# Editing a nanobody against a bacterial Ig-like domain

The target is a HYDIN/VesB/CFA65-like Ig-like domain-containing protein from Syntrophorhabdaceae bacterium PtaU1.Bin034.

Target sequence: MLGKHTLAPHEKTSLTIIFNTAGLPGPFRKTATMGTKNPDQGELEVTIQGTVKEAPCAKIKATPRRIDLGGVSEGTAVRRKLTIANTGTLPLIITRIFMKSTGAAVHAASAQKPMTIAAGSEQTIECVITADRPKGQYQDAIMFESNAKNAPKGGYVIMVRNDGG

Starting nanobody, numbered sequentially along the chain: EVQLVESGGGVVQPGGSLRLSCVASRIVFKDDAFAWYRQTPGNQRDWLATILDPTMFAYADSVKGRFTVSRDNAKNTVYLQMNSLRPEDTALYYCRDQEEDYWGQGTLVTVSS

Co-folded model of the target and the binder:
Amino acid sequence: MLGKHTLAPHEKTSLTIIFNTAGLPGPFRKTATMGTKNPDQGELEVTIQGTVKEAPCAKIKATPRRIDLGGVSEGTAVRRKLTIANTGTLPLIITRIFMKSTGAAVHAASAQKPMTIAAGSEQTIECVITADRPKGQYQDAIMFESNAKNAPKGGYVIMVRNDGG
Amino acid sequence: EVQLVESGGGVVQPGGSLRLSCVASRIVFKDDAFAWYRQTPGNQRDWLATILDPTMFAYADSVKGRFTVSRDNAKNTVYLQMNSLRPEDTALYYCRDQEEDYWGQGTLVTVSS
């Protein structure tokens, strides 16, 4: 925001630029462009740049990204392994691992007995998944409730399908 | 190194449509899962949709049937087609590479009469 819109010769004014750093850690470079009514000067550019330091947090990364139940009959429970890594700098606390479609837990982690993964560490778990829809129409996701900053409200998903014959 | 750039946001009336784009500049795009989120002031980012490939995708219940996620690997681009927009869809929309911790800077969608 300019302090004045019209300046006398050699007069100074101020420009206030507000940059919101929330959710944008890392290097940044932003340019603000101002036009003038003086045709000889054209546009003025102001560049601000720097690095936003990320606050300590937990982060989730789970593999594999997709699970195929193997074309099993509807109602069949299948066991599959997931490896969950904490790529953050604070402990990752997981309070529920569940199927998107039903909300059914696929692992014993709960708010009363959470799964905790230290920063930089990983754990491999076994999930129990039931194919509960007709063959060839089954597509679902495993979701996580956790303190992970990169997966608010369980937005980190592992895709699940059951390729039936 | 990896940069995600969202575009396609704007002002639209209720019931209208918008198509958001997310272009990835330097990743092995074909193997990564990509997700769309949105954020309103004072709230956490809400997950909307994830796509792995043209045959594997998932939607939040709040947008299922109205929003469609798709990808074009030749253009390193993920799309979010938003139909039947409502005032509560007003938000800053982000794409994200689920396999890496990369977020775009967001594109603003405003739904107002």

All structures and binding effects here came from computation, not from experiment.

## Round 1: Pro54Glu/Ala58Val

Both edits fell in the binder's CDR2, where Pro54 had no lasting target contact and Ala58 touched the target's Met159. The pair was predicted to boost binding and was carried forward.

Val58 reached the target's Lys100, Ala141 and Val157 as well as Met159, while the binder's Glu54 stayed out of contact. Fuller packing of this largely nonpolar patch was the likely reason, although the valine was not tested alone.

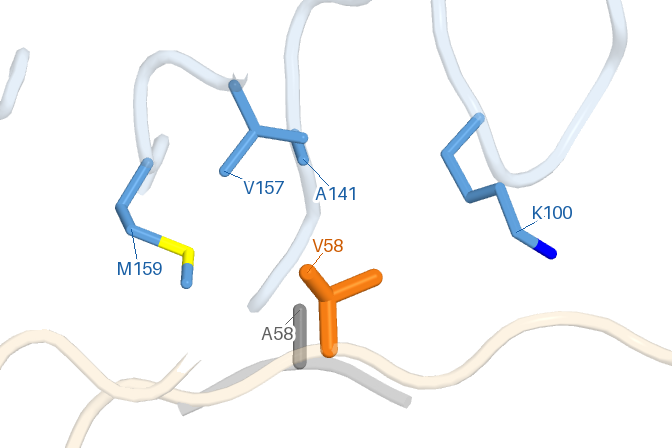
Ala58Val beside target Lys100, Ala141, Val157 and Met159, with the old side chain gray, the new one orange and target residues blue. The close-ups each come from a single predicted structure, whose polar contacts are dashed; the text goes by what most predictions agree on, which may be fewer bonds.

## Round 2: Glu99Gly

The binder's Glu99, in CDR3, lay against the target's Arg65 and formed a salt bridge with it. Glycine left predicted binding about the same and was not kept.

Gly99 made no persistent contact, so the bridge had apparently added little, as often happens when charges must give up water to pair.

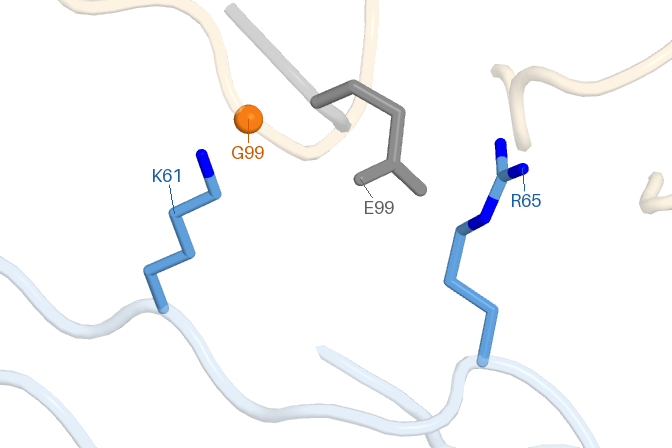
Glu99Gly with target Lys61 and Arg65.

## Round 3: Thr50Val/Phe57Ile/Val58Glu

In CDR2, Thr50 touched the target's Val157 and Met159, Phe57 made a backbone hydrogen bond to target Gln139, and Val58 covered the patch around target Ala141. This variant came out behind in the prediction and was dropped.

Ile57 kept the backbone bond, but Val50 lost Met159. Glu58 gained a salt bridge to target Lys100 while losing Ala141 and Val157. A charge may have been a poor trade for nonpolar packing, though the edits were not separated.

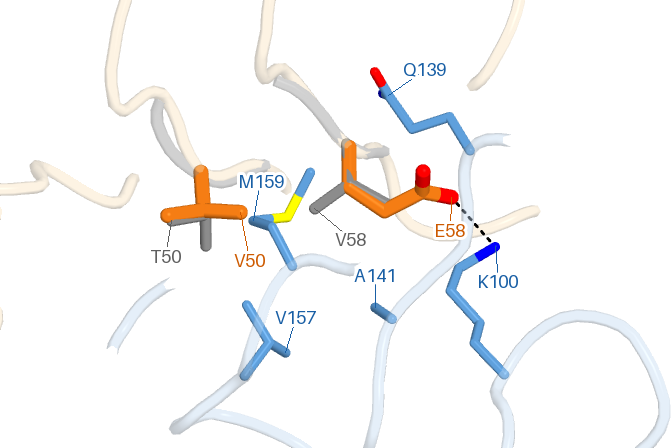
Val58Glu and Thr50Val, the old binder overlaid on the new pose, with target Lys100, Gln139, Ala141, Val157 and Met159.

## Round 4: Thr55Asp/Phe57His/Val58Pro

The binder's Thr55 only grazed target Gln139, next to the Phe57 backbone bond and the Val58 packing. These edits were predicted to diminish binding sharply and were discarded.

Asp55 formed a salt bridge with target Arg161, but His57 lost the bond to Gln139 and Pro58 retained only Met159. Proline restricts the backbone and may have distorted this stretch of CDR2.

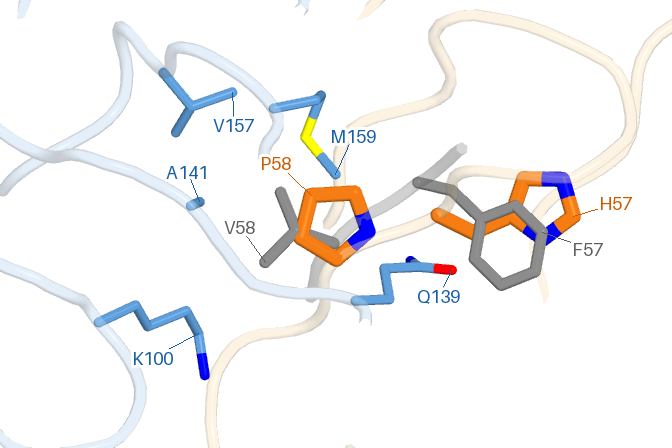
Val58Pro and Phe57His with target Lys100, Gln139, Ala141, Val157 and Met159.

## Round 5: Asp53Gly/Phe57Trp/Val58Ser

The binder's Asp53 had a salt bridge with target Arg66, while Phe57 and Val58 held Gln139 and the Ala141 patch. The variant fell behind in the prediction and was set aside.

The binder shifted on the target. Gly53 merely brushed target Met159, and neither Trp57 nor Ser58 kept a stable contact. Removing several CDR2 anchors together probably let the pose slip.

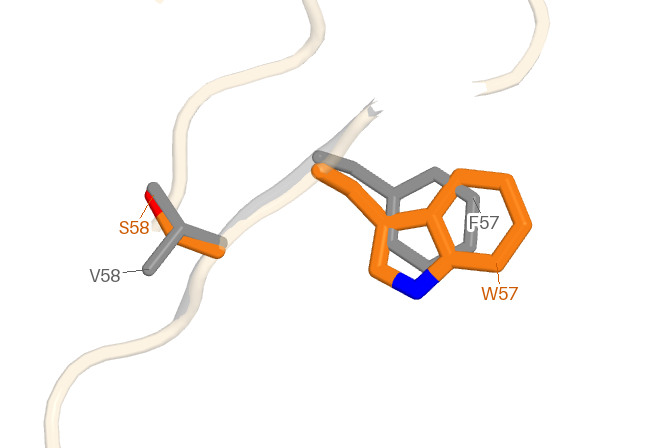
Val58Ser and Phe57Trp, the old binder overlaid on the new pose, with no target residue near enough to draw.

## Round 6: Asp31Gly/Tyr59Ile

Asp31 in CDR1 and Tyr59 in CDR2 made backbone hydrogen bonds to the target's Arg65 and Lys100, respectively. Predicted binding was essentially unchanged, and the round 1 design remained the best design so far.

Both bonds survived. Since they used the binder's main chain, the side chains probably mattered little.

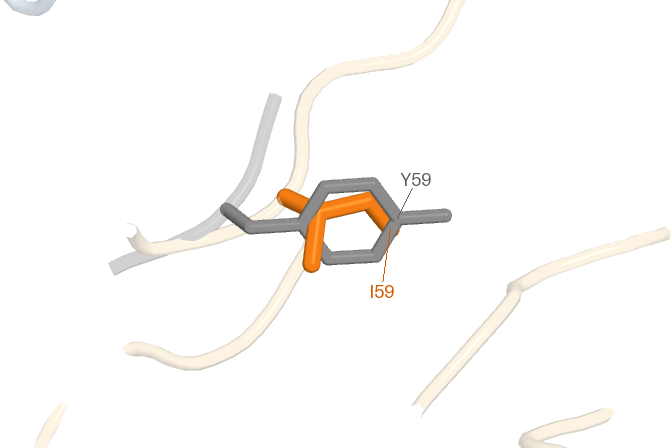
Tyr59Ile, with no target residue close enough to appear.

## Round 7: Asp101Ile

In CDR3, Asp101 formed a salt bridge with target Lys59 but also sat near the negatively charged target Glu54. Isoleucine came out ahead in the prediction, giving a new best design so far.

Ile101 nestled against the target's Glu54, Lys59, Lys149 and Asn150, and the binder's Gln98 gained a backbone hydrogen bond to Asn150. The edit probably relieved charge repulsion while adding packing, since even charged side chains have carbon stems that a nonpolar group can lie against.

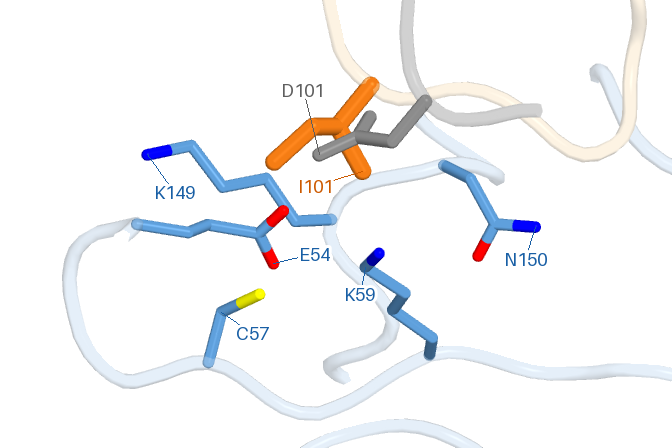
Asp101Ile, the old binder overlaid on the new pose, with target Glu54, Cys57, Lys59, Lys149 and Asn150.

## Round 8: Asp31Gly/Thr50Tyr/Tyr102Ala

The binder's Asp31 bonded through its backbone to target Arg65, Thr50 touched target Val157 and Met159, and Tyr102 in CDR3 rested on target Pro25. Together the edits were predicted to diminish binding greatly, and none was kept.

Gly31 preserved its bond, Tyr50 lost Met159, and Ala102 hardly reached Pro25. The Gln98 bond to Asn150 also disappeared. Because Asp31Gly had been tolerated in round 6, crowding at position 50 or lost packing at 102 seemed likelier causes.

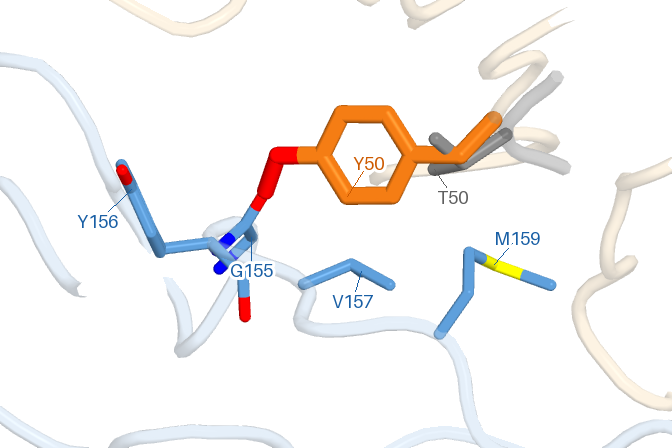
Thr50Tyr with target Gly155, Tyr156, Val157 and Met159.

## Round 9: Val58Ile

In the best design so far, Val58 contacted the target's Lys100, Ala141 and Met159. Isoleucine came out level in the prediction, so valine stayed.

Ile58 held those contacts and added target Asp140. The site seemed to accept either branched hydrophobic residue, with nothing to gain from the extra carbon.

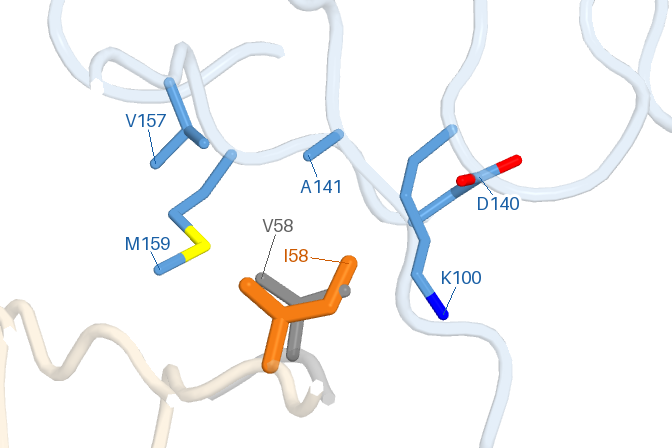
Val58Ile with target Lys100, Asp140, Ala141, Val157 and Met159.

## Round 10: Leu52Met/Ile101Lys

Leu52 in CDR2 lay against the target's Arg65, Arg66 and Met159, and Ile101 occupied the site by target Lys59 and Lys149. The pair was predicted to diminish binding and was dropped.

Met52 kept the same partners. Lys101 only skimmed target Glu54 and Lys59, and the binder's Arg96 and Gln98 lost hydrogen bonds to target Asn150. A positive charge among target lysines was the more plausible cause, though it was not tested alone.

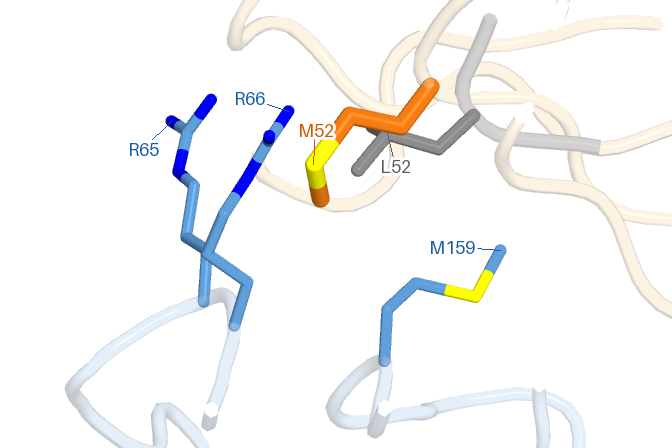
Leu52Met with target Arg65, Arg66 and Met159.

## Round 11: Gln98Arg

Gln98 in CDR3 touched target Tyr156 and hydrogen bonded to target Asn150 and the backbone of Val157. Arginine made no clear difference to predicted binding and was not adopted.

Arg98 retained these interactions but brought a like charge near target Arg65. Elsewhere, new backbone bonds appeared while the binder's Tyr37 lost target Gly155, so gains and losses may have cancelled.

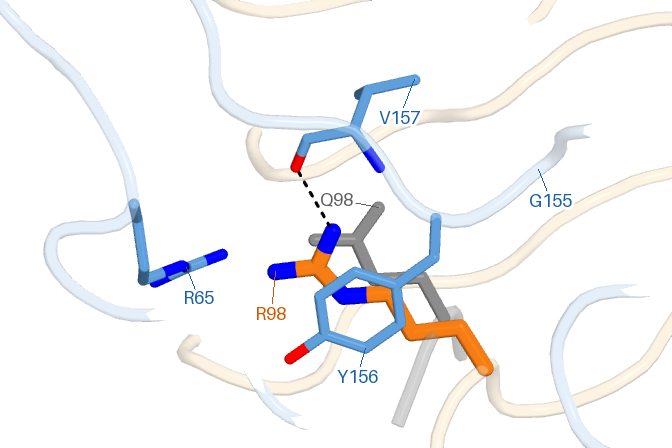
Gln98Arg with target Arg65, Gly155, Tyr156 and Val157.

## Round 12: Thr50His/Arg96Glu

Thr50 sat on the target's Val157 and Met159, while Arg96 in CDR3 leaned on target Asn150 and hydrogen bonded to its backbone. The variant came out far behind in the prediction and was discarded.

His50 gained a bond to the backbone of target Gly155 but lost Met159. Glu96 scarcely reached Asn150, and the Gln98 bond there vanished too. Either a bulky ring at 50 or a loosened hold on the Asn150 loop could have been responsible.

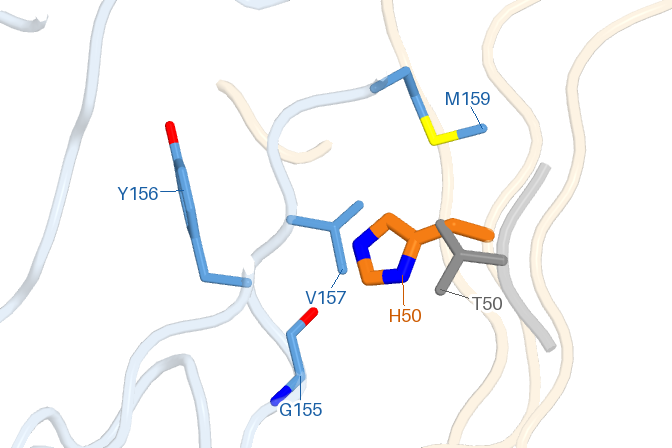
Thr50His with target Gly155, Tyr156, Val157 and Met159.

## Round 13: Phe57Arg

The binder's Phe57 engaged the target through its backbone bond to Gln139. With arginine, predicted binding held steady, and the edit was not kept.

Arg57 made the same bond, which suggested that backbone placement mattered more here than side-chain chemistry.

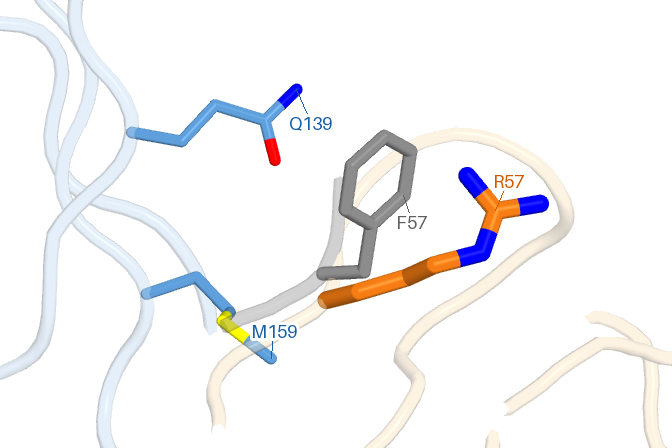
Phe57Arg with target Gln139 and Met159.

## Round 14: Ile101Val

The binder's Ile101 contacted the target's Glu54, Lys59, Lys149 and Asn150. Valine finished about even in the prediction, so isoleucine remained.

Val101 traded Glu54 for target Pro25 and kept the rest. Uncharged, branched character apparently counted for more than exact size.

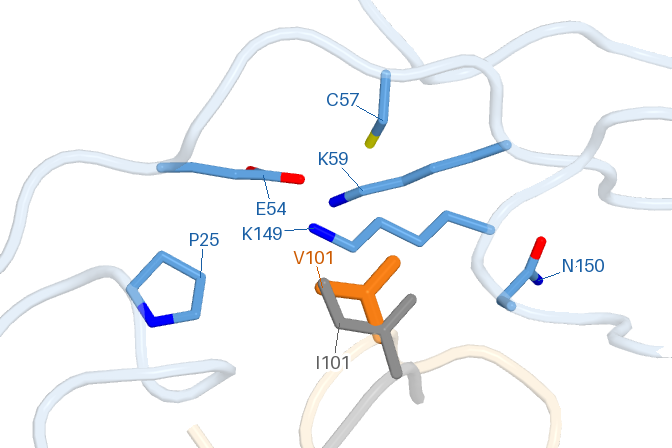
Ile101Val with target Pro25, Glu54, Cys57, Lys59, Lys149 and Asn150.

## Round 15: Ala33Leu/Phe57Thr/Glu99Asp

Ala33 in CDR1 had no regular target contact, Phe57 bonded to target Gln139, and Glu99 by now touched and hydrogen bonded to target Tyr156. The combination was predicted to boost binding and was kept.

Leu33 reached the target's Arg65 and Met159, and Thr57 preserved the backbone bond. Asp99 kept the Tyr156 bond, touched target Lys61 and formed a salt bridge with Arg65. New packing by the leucine was a plausible contributor, especially as an Arg65 bridge had seemed dispensable in round 2, but no edit was isolated.

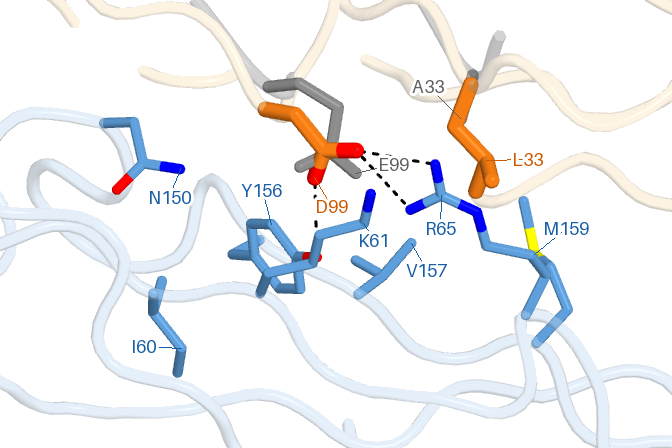
Glu99Asp and Ala33Leu with target Ile60, Lys61, Arg65, Asn150, Tyr156, Val157 and Met159.

## The final design and what the target wants

The round 15 design was the overall best, carrying Ala33Leu/Pro54Glu/Phe57Thr/Ala58Val/Glu99Asp/Asp101Ile. It came out far ahead of the start in the prediction, with a confidently modelled interface.

Final sequence: EVQLVESGGGVVQPGGSLRLSCVASRIVFKDDLFAWYRQTPGNQRDWLATILDETMTVYADSVKGRFTVSRDNAKNTVYLQMNSLRPEDTALYYCRDQDEIYWGQGTLVTVSS

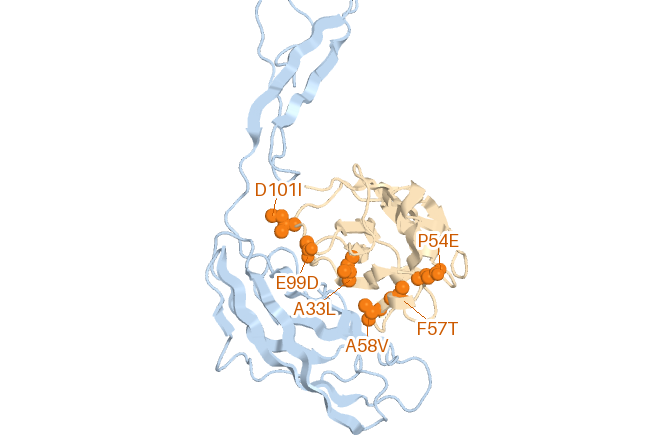
The final complex, target pale blue and binder pale orange, with side chains that differ from the start as orange spheres.

The predictions favored nonpolar coverage of the target's Ala141, Val157 and Met159. That meant valine or isoleucine at binder position 58, supported by Leu33, Leu52 and a compact Thr50. Position 101 likewise favored isoleucine or valine, despite its charged surroundings.

The favored designs held the target's Asn150 through binder Arg96 and Gln98, and its Pro25 through Tyr102. They also kept backbone bonds at binder positions 31, 57 and 59, where side chains could vary. Binder Asp46, Asp53, Asp61 and Asp99 paired with target Lys153, Arg66, Lys100 and Arg65, respectively, while framework Tyr37 and Trp47 covered the loop around target Gly155. Most of these contacts were never tested individually.

The predictions disfavored aspartate at binder position 101 and, on evidence from combined edits only, lysine at 101, glutamate, serine or proline at 58, rings at 50, and losing Arg96 or Tyr102. A new salt bridge did not rescue variants that gave up packing.